# Fitting a nanobody to N(4)-acetylcytidine amidohydrolase

Our target is N(4)-acetylcytidine amidohydrolase, an enzyme from Gammaproteobacteria.

Its sequence is: MASTAIVPTDITFFERLIPSILAGIKVITIRDEAESHYKPNTIVDLLSNEHGTYYGKLQIISVSPLNFNEINEFHAQQEGMNLPTLKALIKDIYPTTENLYLIEYKLIQ

We start from a 115-residue nanobody: EVQLVESGGGLVQTGDSLRLSCAASGSISGADVMAWFRQAPGKQRELVARVLQSGNKDYADFAKVRFTISRDTAKQTVYLQMSSLRPEDTAVYYCAVVIDFDLYWGQGTQVTVSS

A model of the two together, with the target as the first chain:
Amino acid sequence: MASTAIVPTDITFFERLIPSILAGIKVITIRDEAESHYKPNTIVDLLSNEHGTYYGKLQIISVSPLNFNEINEFHAQQEGMNLPTLKALIKDIYPTTENLYLIEYKLIQ
Amino acid sequence: EVQLVESGGGLVQTGDSLRLSCAASGSISGADVMAWFRQAPGKQRELVARVLQSGNKDYADFAKVRFTISRDTAKQTVYLQMSSLRPEDTAVYYCAVVIDFDLYWGQGTQVTVSS
Repeated sequence: MASTAIVPTDITFFERLIPSILAGIKVITIRDEAESHYKPNTIVDLLSNEHGTYYGKLQIISVSPLNFNEINEFHAQQEGMNLPTLKALIKDIYPTTENLYLIEYKLIQ
Repeated sequence: EVQLVESGGGLVQTGDSLRLSCAASGSISGADVMAWFRQAPGKQRELVARVLQSGNKDYADFAKVRFTISRDTAKQTVYLQMSSLRPEDTAVYYCAVVIDFDLYWGQGTQVTVSS
């Protein structure tokens, strides 16, 4: 394209993370490059990873690069979990990836 | 597994202070987050304050100056100290705790601030 850029229309999370998203406790996600192609001000369907269950809609606020070694207490606050828990979760999902992306979103009524 | 009971709410006048308590039954030693939310009639529930296991705290803008969250993990309790209360602070205040990604809610305590 004149490439045709495909903006994702959904975003998936593990089921266990969904309650914190719906409560407004978890307002960011940290992804690798393959899952970083969200565009600010777009609306995506909030789905569970395990079953594709629809839970609502999120508005994407921002997407920015974030190295693993830059993850700090602010990100833990925004994720709604302890910093060691957050880092362990990220390493479980992305064991060799250091160049990540910070995606901020908000729940839409 | 975990039950949360809020207390300390009531009817107060503008400018007064209140201290809310949230007592947990069961274990909260592994809690990732402890938080206070509020919900006014006809409005969505909103975060007031939260504290991580590390002790790091975060406040909504309306709460940054007037409210203080604290925790006593030995007593399995979280507090919200509210000062300079205003009628717009009238709401049911809820305690919430995240443990191993499970979210637990209390039943709420009513705070009513008269003009």

The site consists mainly of two stretches of helix and loop on the target, Arg16 to Ile25 and Glu73 to Thr85. Numbering runs sequentially along each chain, without an antibody scheme. Every structure and binding outcome you will meet here is computed, not measured. Each trial changes the best design so far, which we call the parent.

## Contacts from the three CDR loops

Trial 1 is Asp32→Ile in CDR1. The aspartate rests against the target's Met81 and hydrogen-bonds to Asn82 and Thr85. The predicted verdict on binding: much worsened. No reliable pose emerges, plausibly because isoleucine cannot make those hydrogen bonds.

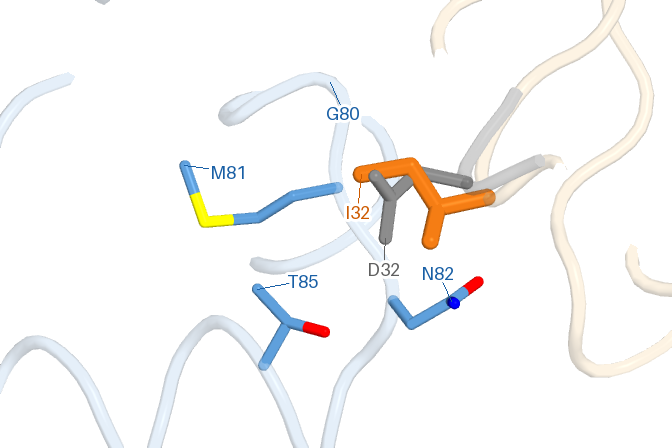
Asp32→Ile is overlaid on the parent's pose, with the old side chain gray, the new one orange, and target residues including Met81, Asn82 and Thr85 blue. Here and below, any dashes link polar atoms that lie close in one sampled model; a bond that most other predictions lack is treated as absent in the text.

Trial 2 is Ser54→Lys in CDR2, where the serine hydrogen-bonds to the target's Glu73. With lysine in place, predicted binding falls. It does form a salt bridge with Glu73, but that may not repay the cost of desolvating and ordering a long, charged side chain.

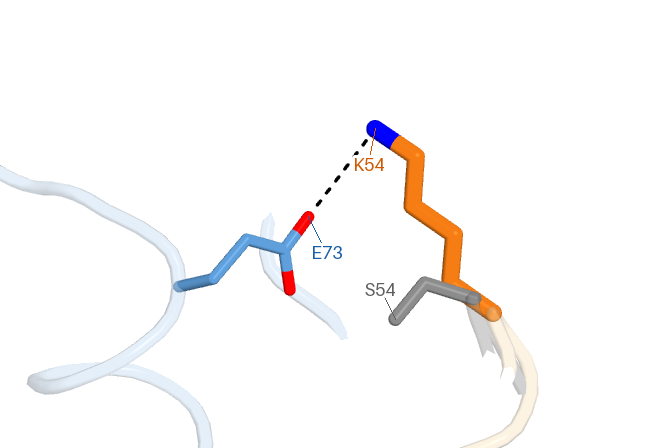
Ser54→Lys is shown beside the target's Glu73.

Trial 3 takes us to CDR3 with Phe101→Asn. The ring lies against the target's Arg16, Leu17, Met81 and Thr85, bridging both stretches. This change strongly disfavors modelled binding. The complex has no convincing arrangement, which suggests that a polar amide suits this largely nonpolar patch poorly.

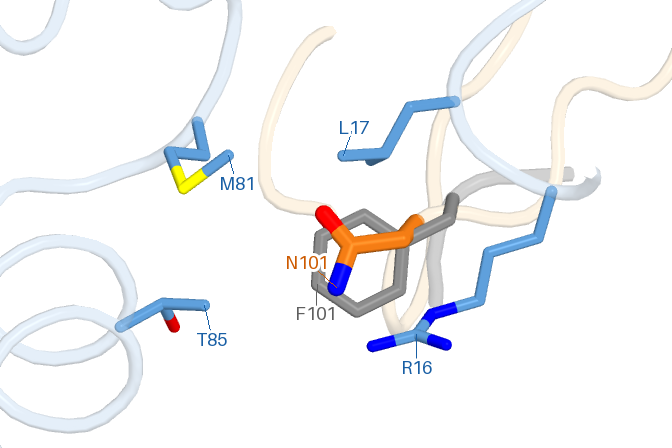
Phe101→Asn is shown among the target's Arg16, Leu17, Met81 and Thr85.

Trial 4, Asp32→Phe, again replaces the partner of the target's Met81, Asn82 and Thr85. Modelling suggests that the binder loses much of its affinity. Its placement becomes uncertain, so extra hydrophobic surface seems no substitute for the aspartate's polar contacts.

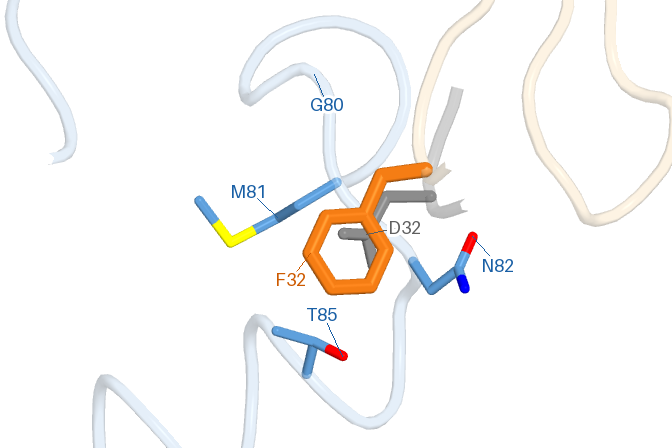
Asp32→Phe is shown near the target's Met81, Asn82 and Thr85.

Trial 5, Asp32→Gln, puts an amide where the aspartate bonds to the target's Asn82 and Thr85. Checked in silico, it looks like a major downgrade. Again there is no dependable pose. Glutamine can hydrogen-bond, so aspartate's shorter reach, its charge, or both probably matter.

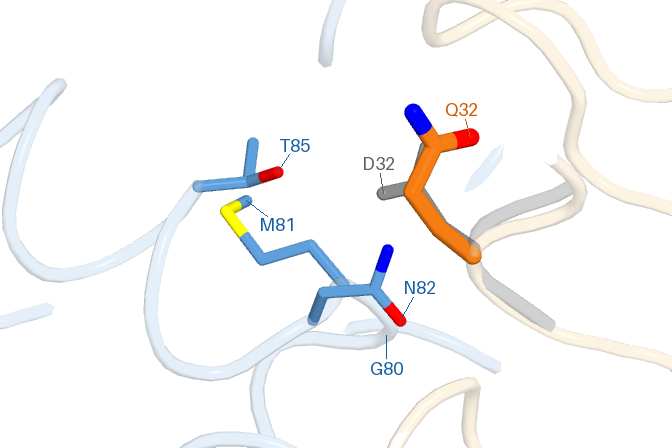
Asp32→Gln is overlaid on the parent's pose, near the target's Met81, Asn82 and Thr85.

Trial 6 is Leu103→Tyr in CDR3, where the leucine touches the target's Pro19 and Ile25. This change greatly weakens predicted binding. The binder cannot be placed with confidence, perhaps because the ring is too bulky for the space.

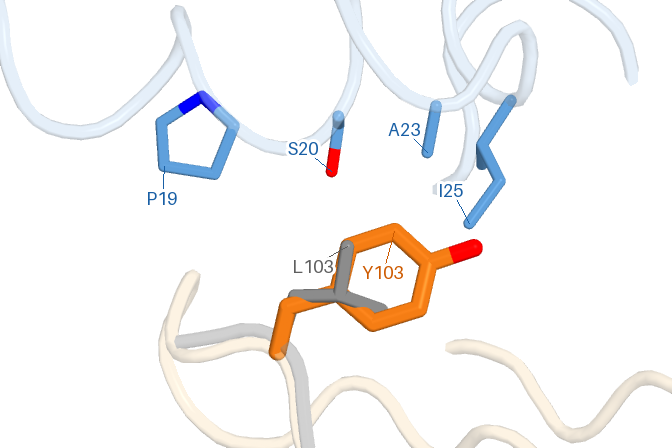
Leu103→Tyr is overlaid on the parent's pose, by the target's Pro19, Ser20, Ala23 and Ile25.

## CDR2 and the helix around the target's Gln77

Trial 7 is Leu52→Tyr, replacing a side chain that leans on the target's Ala76 and Gln77. The computed verdict on binding: about steady. Tyrosine keeps Gln77 and gives up Ala76, while the binder's Val98 meets the target's Ile25. These shifts may offset each other, and we keep the leucine.

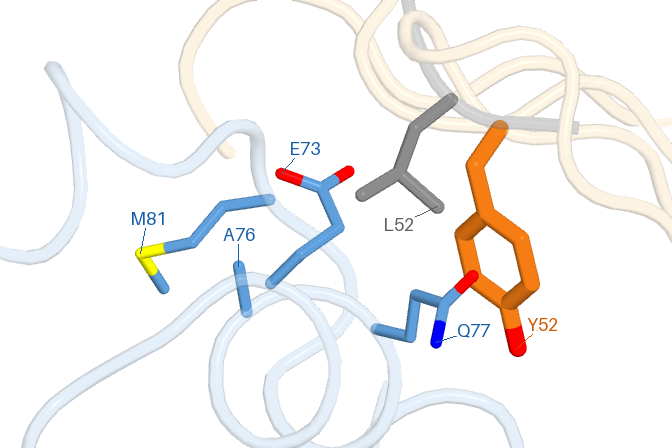
Leu52→Tyr is shown with the target's Glu73, Ala76, Gln77 and Met81.

Trial 8, Ser54→Arg, revisits the serine that bonds to the target's Glu73. With arginine in place, predicted binding drops. Like lysine, it makes the salt bridge yet fares worse than serine, so small size appears to count for more here than complementary charge.

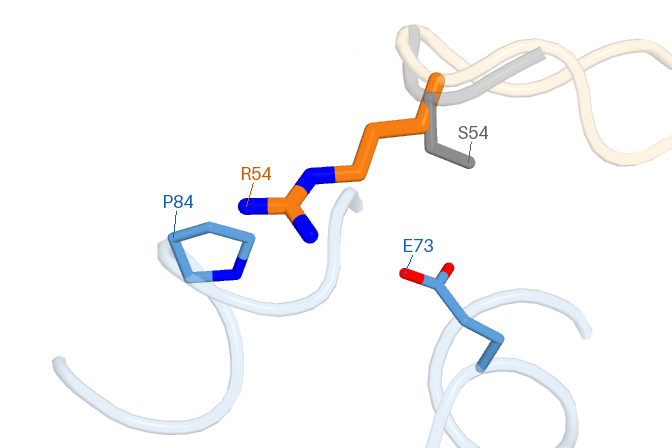
Ser54→Arg is shown with the target's Glu73 and Pro84.

Trial 9 is Asp58→Leu, where the aspartate sits against the target's Gln77. The change has a roughly neutral influence on modelled binding. Leucine only grazes Gln77, but the binder's Arg50 and the backbone of its Asn56 gain hydrogen bonds to that residue, possibly compensating. The aspartate stays.

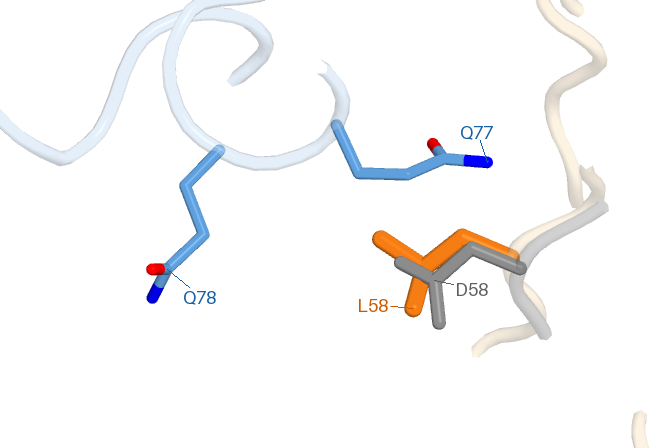
Asp58→Leu is shown beside the target's Gln77 and Gln78.

## The surface around the target's Met81

Trial 10, Phe101→Trp, enlarges the ring that touches the target's Arg16, Leu17, Met81 and Thr85. Modelling suggests that the binder loses affinity. Tryptophan trades Met81 for Leu89, and Arg16 gains a hydrogen bond with the binder's Asp100 backbone and a salt bridge with its Asp102. The smaller ring's fit may be worth more than these additions.

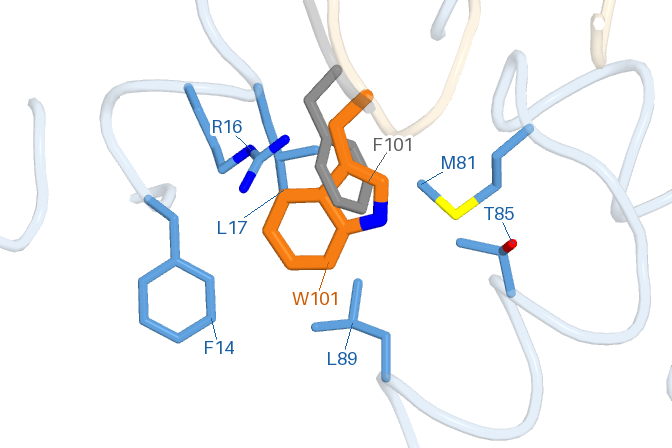
Phe101→Trp is shown among target residues including Arg16, Leu17, Met81, Thr85 and Leu89.

Trial 11 is Val33→Ala in CDR1, where the valine covers the target's Gly80. In silico, this looks like a severe downgrade, and no trustworthy pose remains. Glycine has no side chain, so valine may supply the bulk that fills the gap, or it may brace its own loop.

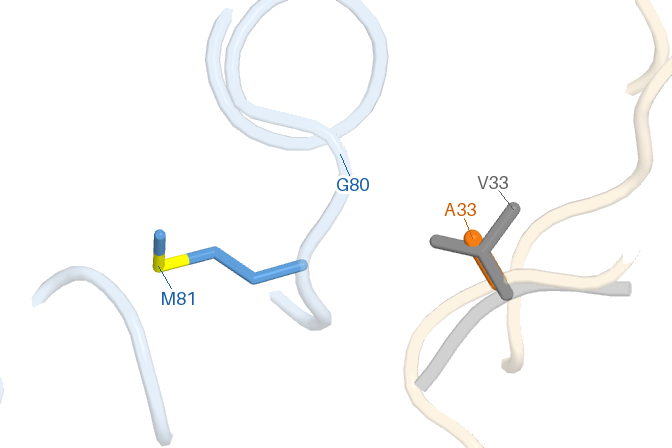
Val33→Ala is shown next to the target's Gly80 and Met81.

Trial 12, Phe101→Gly, removes the side chain lying against the target's Arg16, Leu17, Met81 and Thr85. This weakens predicted binding. Glycine merely brushes Arg16, Leu17 and Ser20, though the binder's Asp58, Val98 and Asp100 gain contacts with the target's Gln77, Ile25 and Arg16, respectively. Lost packing is the likely cost. Glycine may do less harm than asparagine because it puts no polar side chain into the patch.

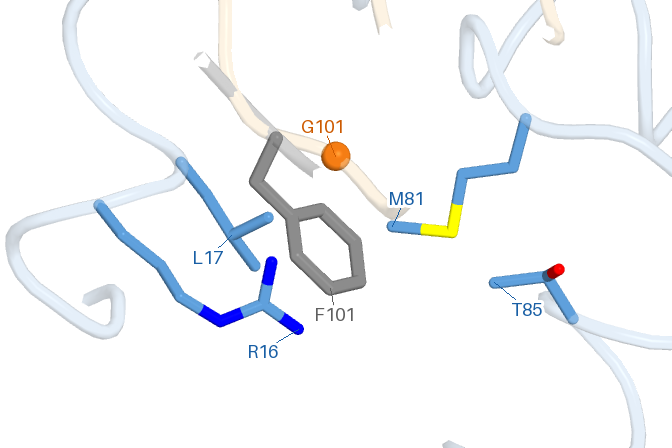
Phe101→Gly is shown with the target's Arg16, Leu17, Met81 and Thr85.

## The CDR2 hydrogen-bond network

Trial 13, still on the starting design, is Asn56→Ser. The asparagine rests on the target's Glu73 and hydrogen-bonds to Gln77. The predicted verdict on binding: improved. Serine bonds to Gln77 through both side chain and backbone, although the binder's Phe101 loses touch with the target's Thr85. The shorter residue may let CDR2 settle better against the helix. This becomes our parent.

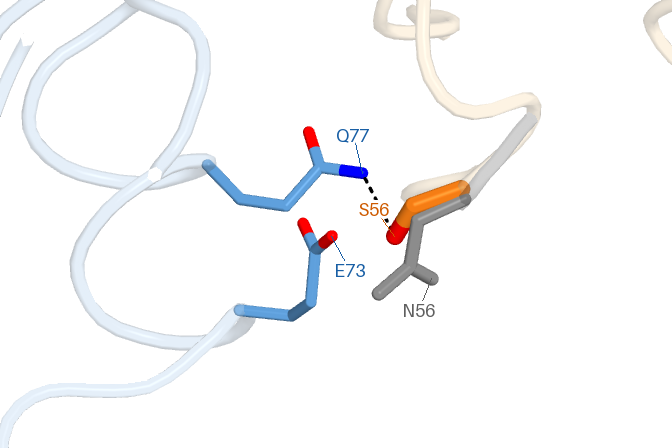
Asn56→Ser is shown with the target's Glu73 and Gln77.

Trial 14 is Arg50→Asn. In this parent, the arginine hydrogen-bonds to the target's Gln78 and to the backbones of Ile25 and Gln77. With asparagine in place, computed binding falls. It bonds only to Gln77, presumably being too short to link both stretches, so we keep the arginine.

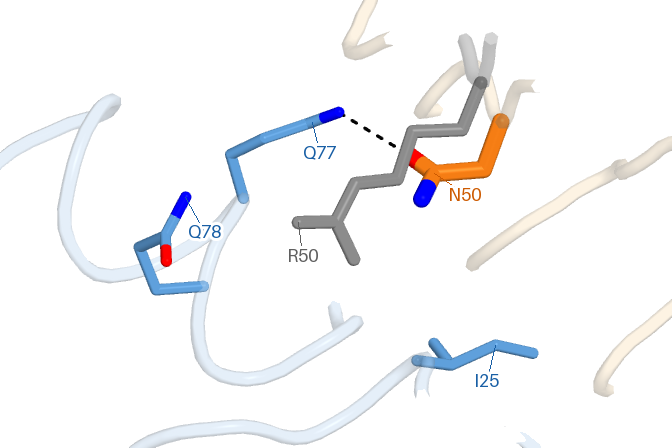
Arg50→Asn is shown with the target's Ile25, Gln77 and Gln78.

Trial 15, Leu52→Met, returns to the leucine against the target's Ala76 and Gln77. This change favors predicted binding, and we carry it forward. Methionine keeps only the Gln77 contact. The binder's Ser56 gains a hydrogen bond to the target's Glu73 and loses its backbone bond to Gln77, while the binder's Asp32 and Asp58 stop packing against Asn82 and Gln77, respectively. A flexible, unbranched chain may fit better than leucine or tyrosine, but the contacts alone do not explain the gain.

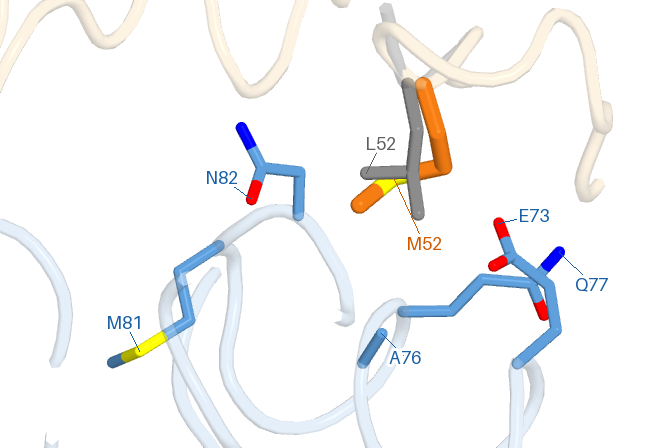
Leu52→Met is shown near target residues including Glu73, Ala76 and Gln77.

## CDR3 and the helix around the target's Pro19

Trial 16 is Leu103→Val, and in this parent the leucine touches just the target's Pro19. Modelling suggests that the binder gains affinity, so valine is kept. It nestles against Pro19, Ser20 and Ala23. The binder's Phe37 also reaches the target's Gly24, its Lys57 backbone bonds to Gln77, and its Asp58 bonds to Gln78, though its Asp32 leaves Met81. Recalling tyrosine, we can infer that a compact side chain lets the surfaces sit closer.

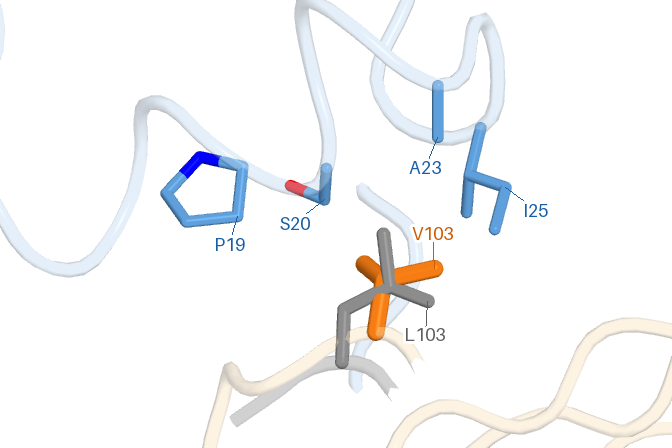
Leu103→Val is shown by the target's Pro19, Ser20, Ala23 and Ile25.

## The whole interface

The best design carries Asn56→Ser, Leu52→Met and Leu103→Val. It is predicted to bind far better than the start, and its interface is modelled with confidence.

Its sequence is: EVQLVESGGGLVQTGDSLRLSCAASGSISGADVMAWFRQAPGKQRELVARVMQSGSKDYADFAKVRFTISRDTAKQTVYLQMSSLRPEDTAVYYCAVVIDFDVYWGQGTQVTVSS

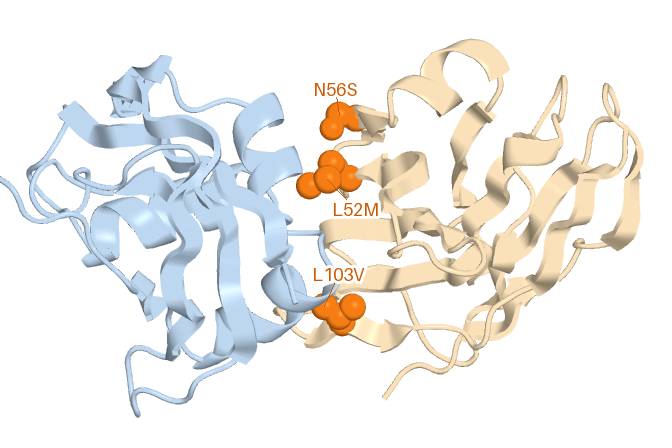
The final complex is shown with the target pale blue, the binder pale orange, and side chains that differ from the start as orange spheres.

So what does this target want? The predictions favor a binder that holds both stretches of the site, with Phe101 packed across them and Arg50 reaching the backbone of each. In CDR1 they favor Asp32, hydrogen-bonded to the target's Asn82, and the bulk of Val33 over its Gly80.

Facing the target's Glu73 and Gln77, they favor small hydroxyl side chains at binder positions 54 and 56 and a flexible methionine at 52, while 58 tolerates leucine. By the target's Pro19, they favor a compact valine at binder position 103.

On the binder, the predictions argue against hydrophobic residues or glutamine at 32, trimming 33 or 50, long positive side chains at 54, tyrosine at 103, and either shrinking or enlarging Phe101. At this site they tend to reward a well-sized side chain more than an added salt bridge or a bigger ring.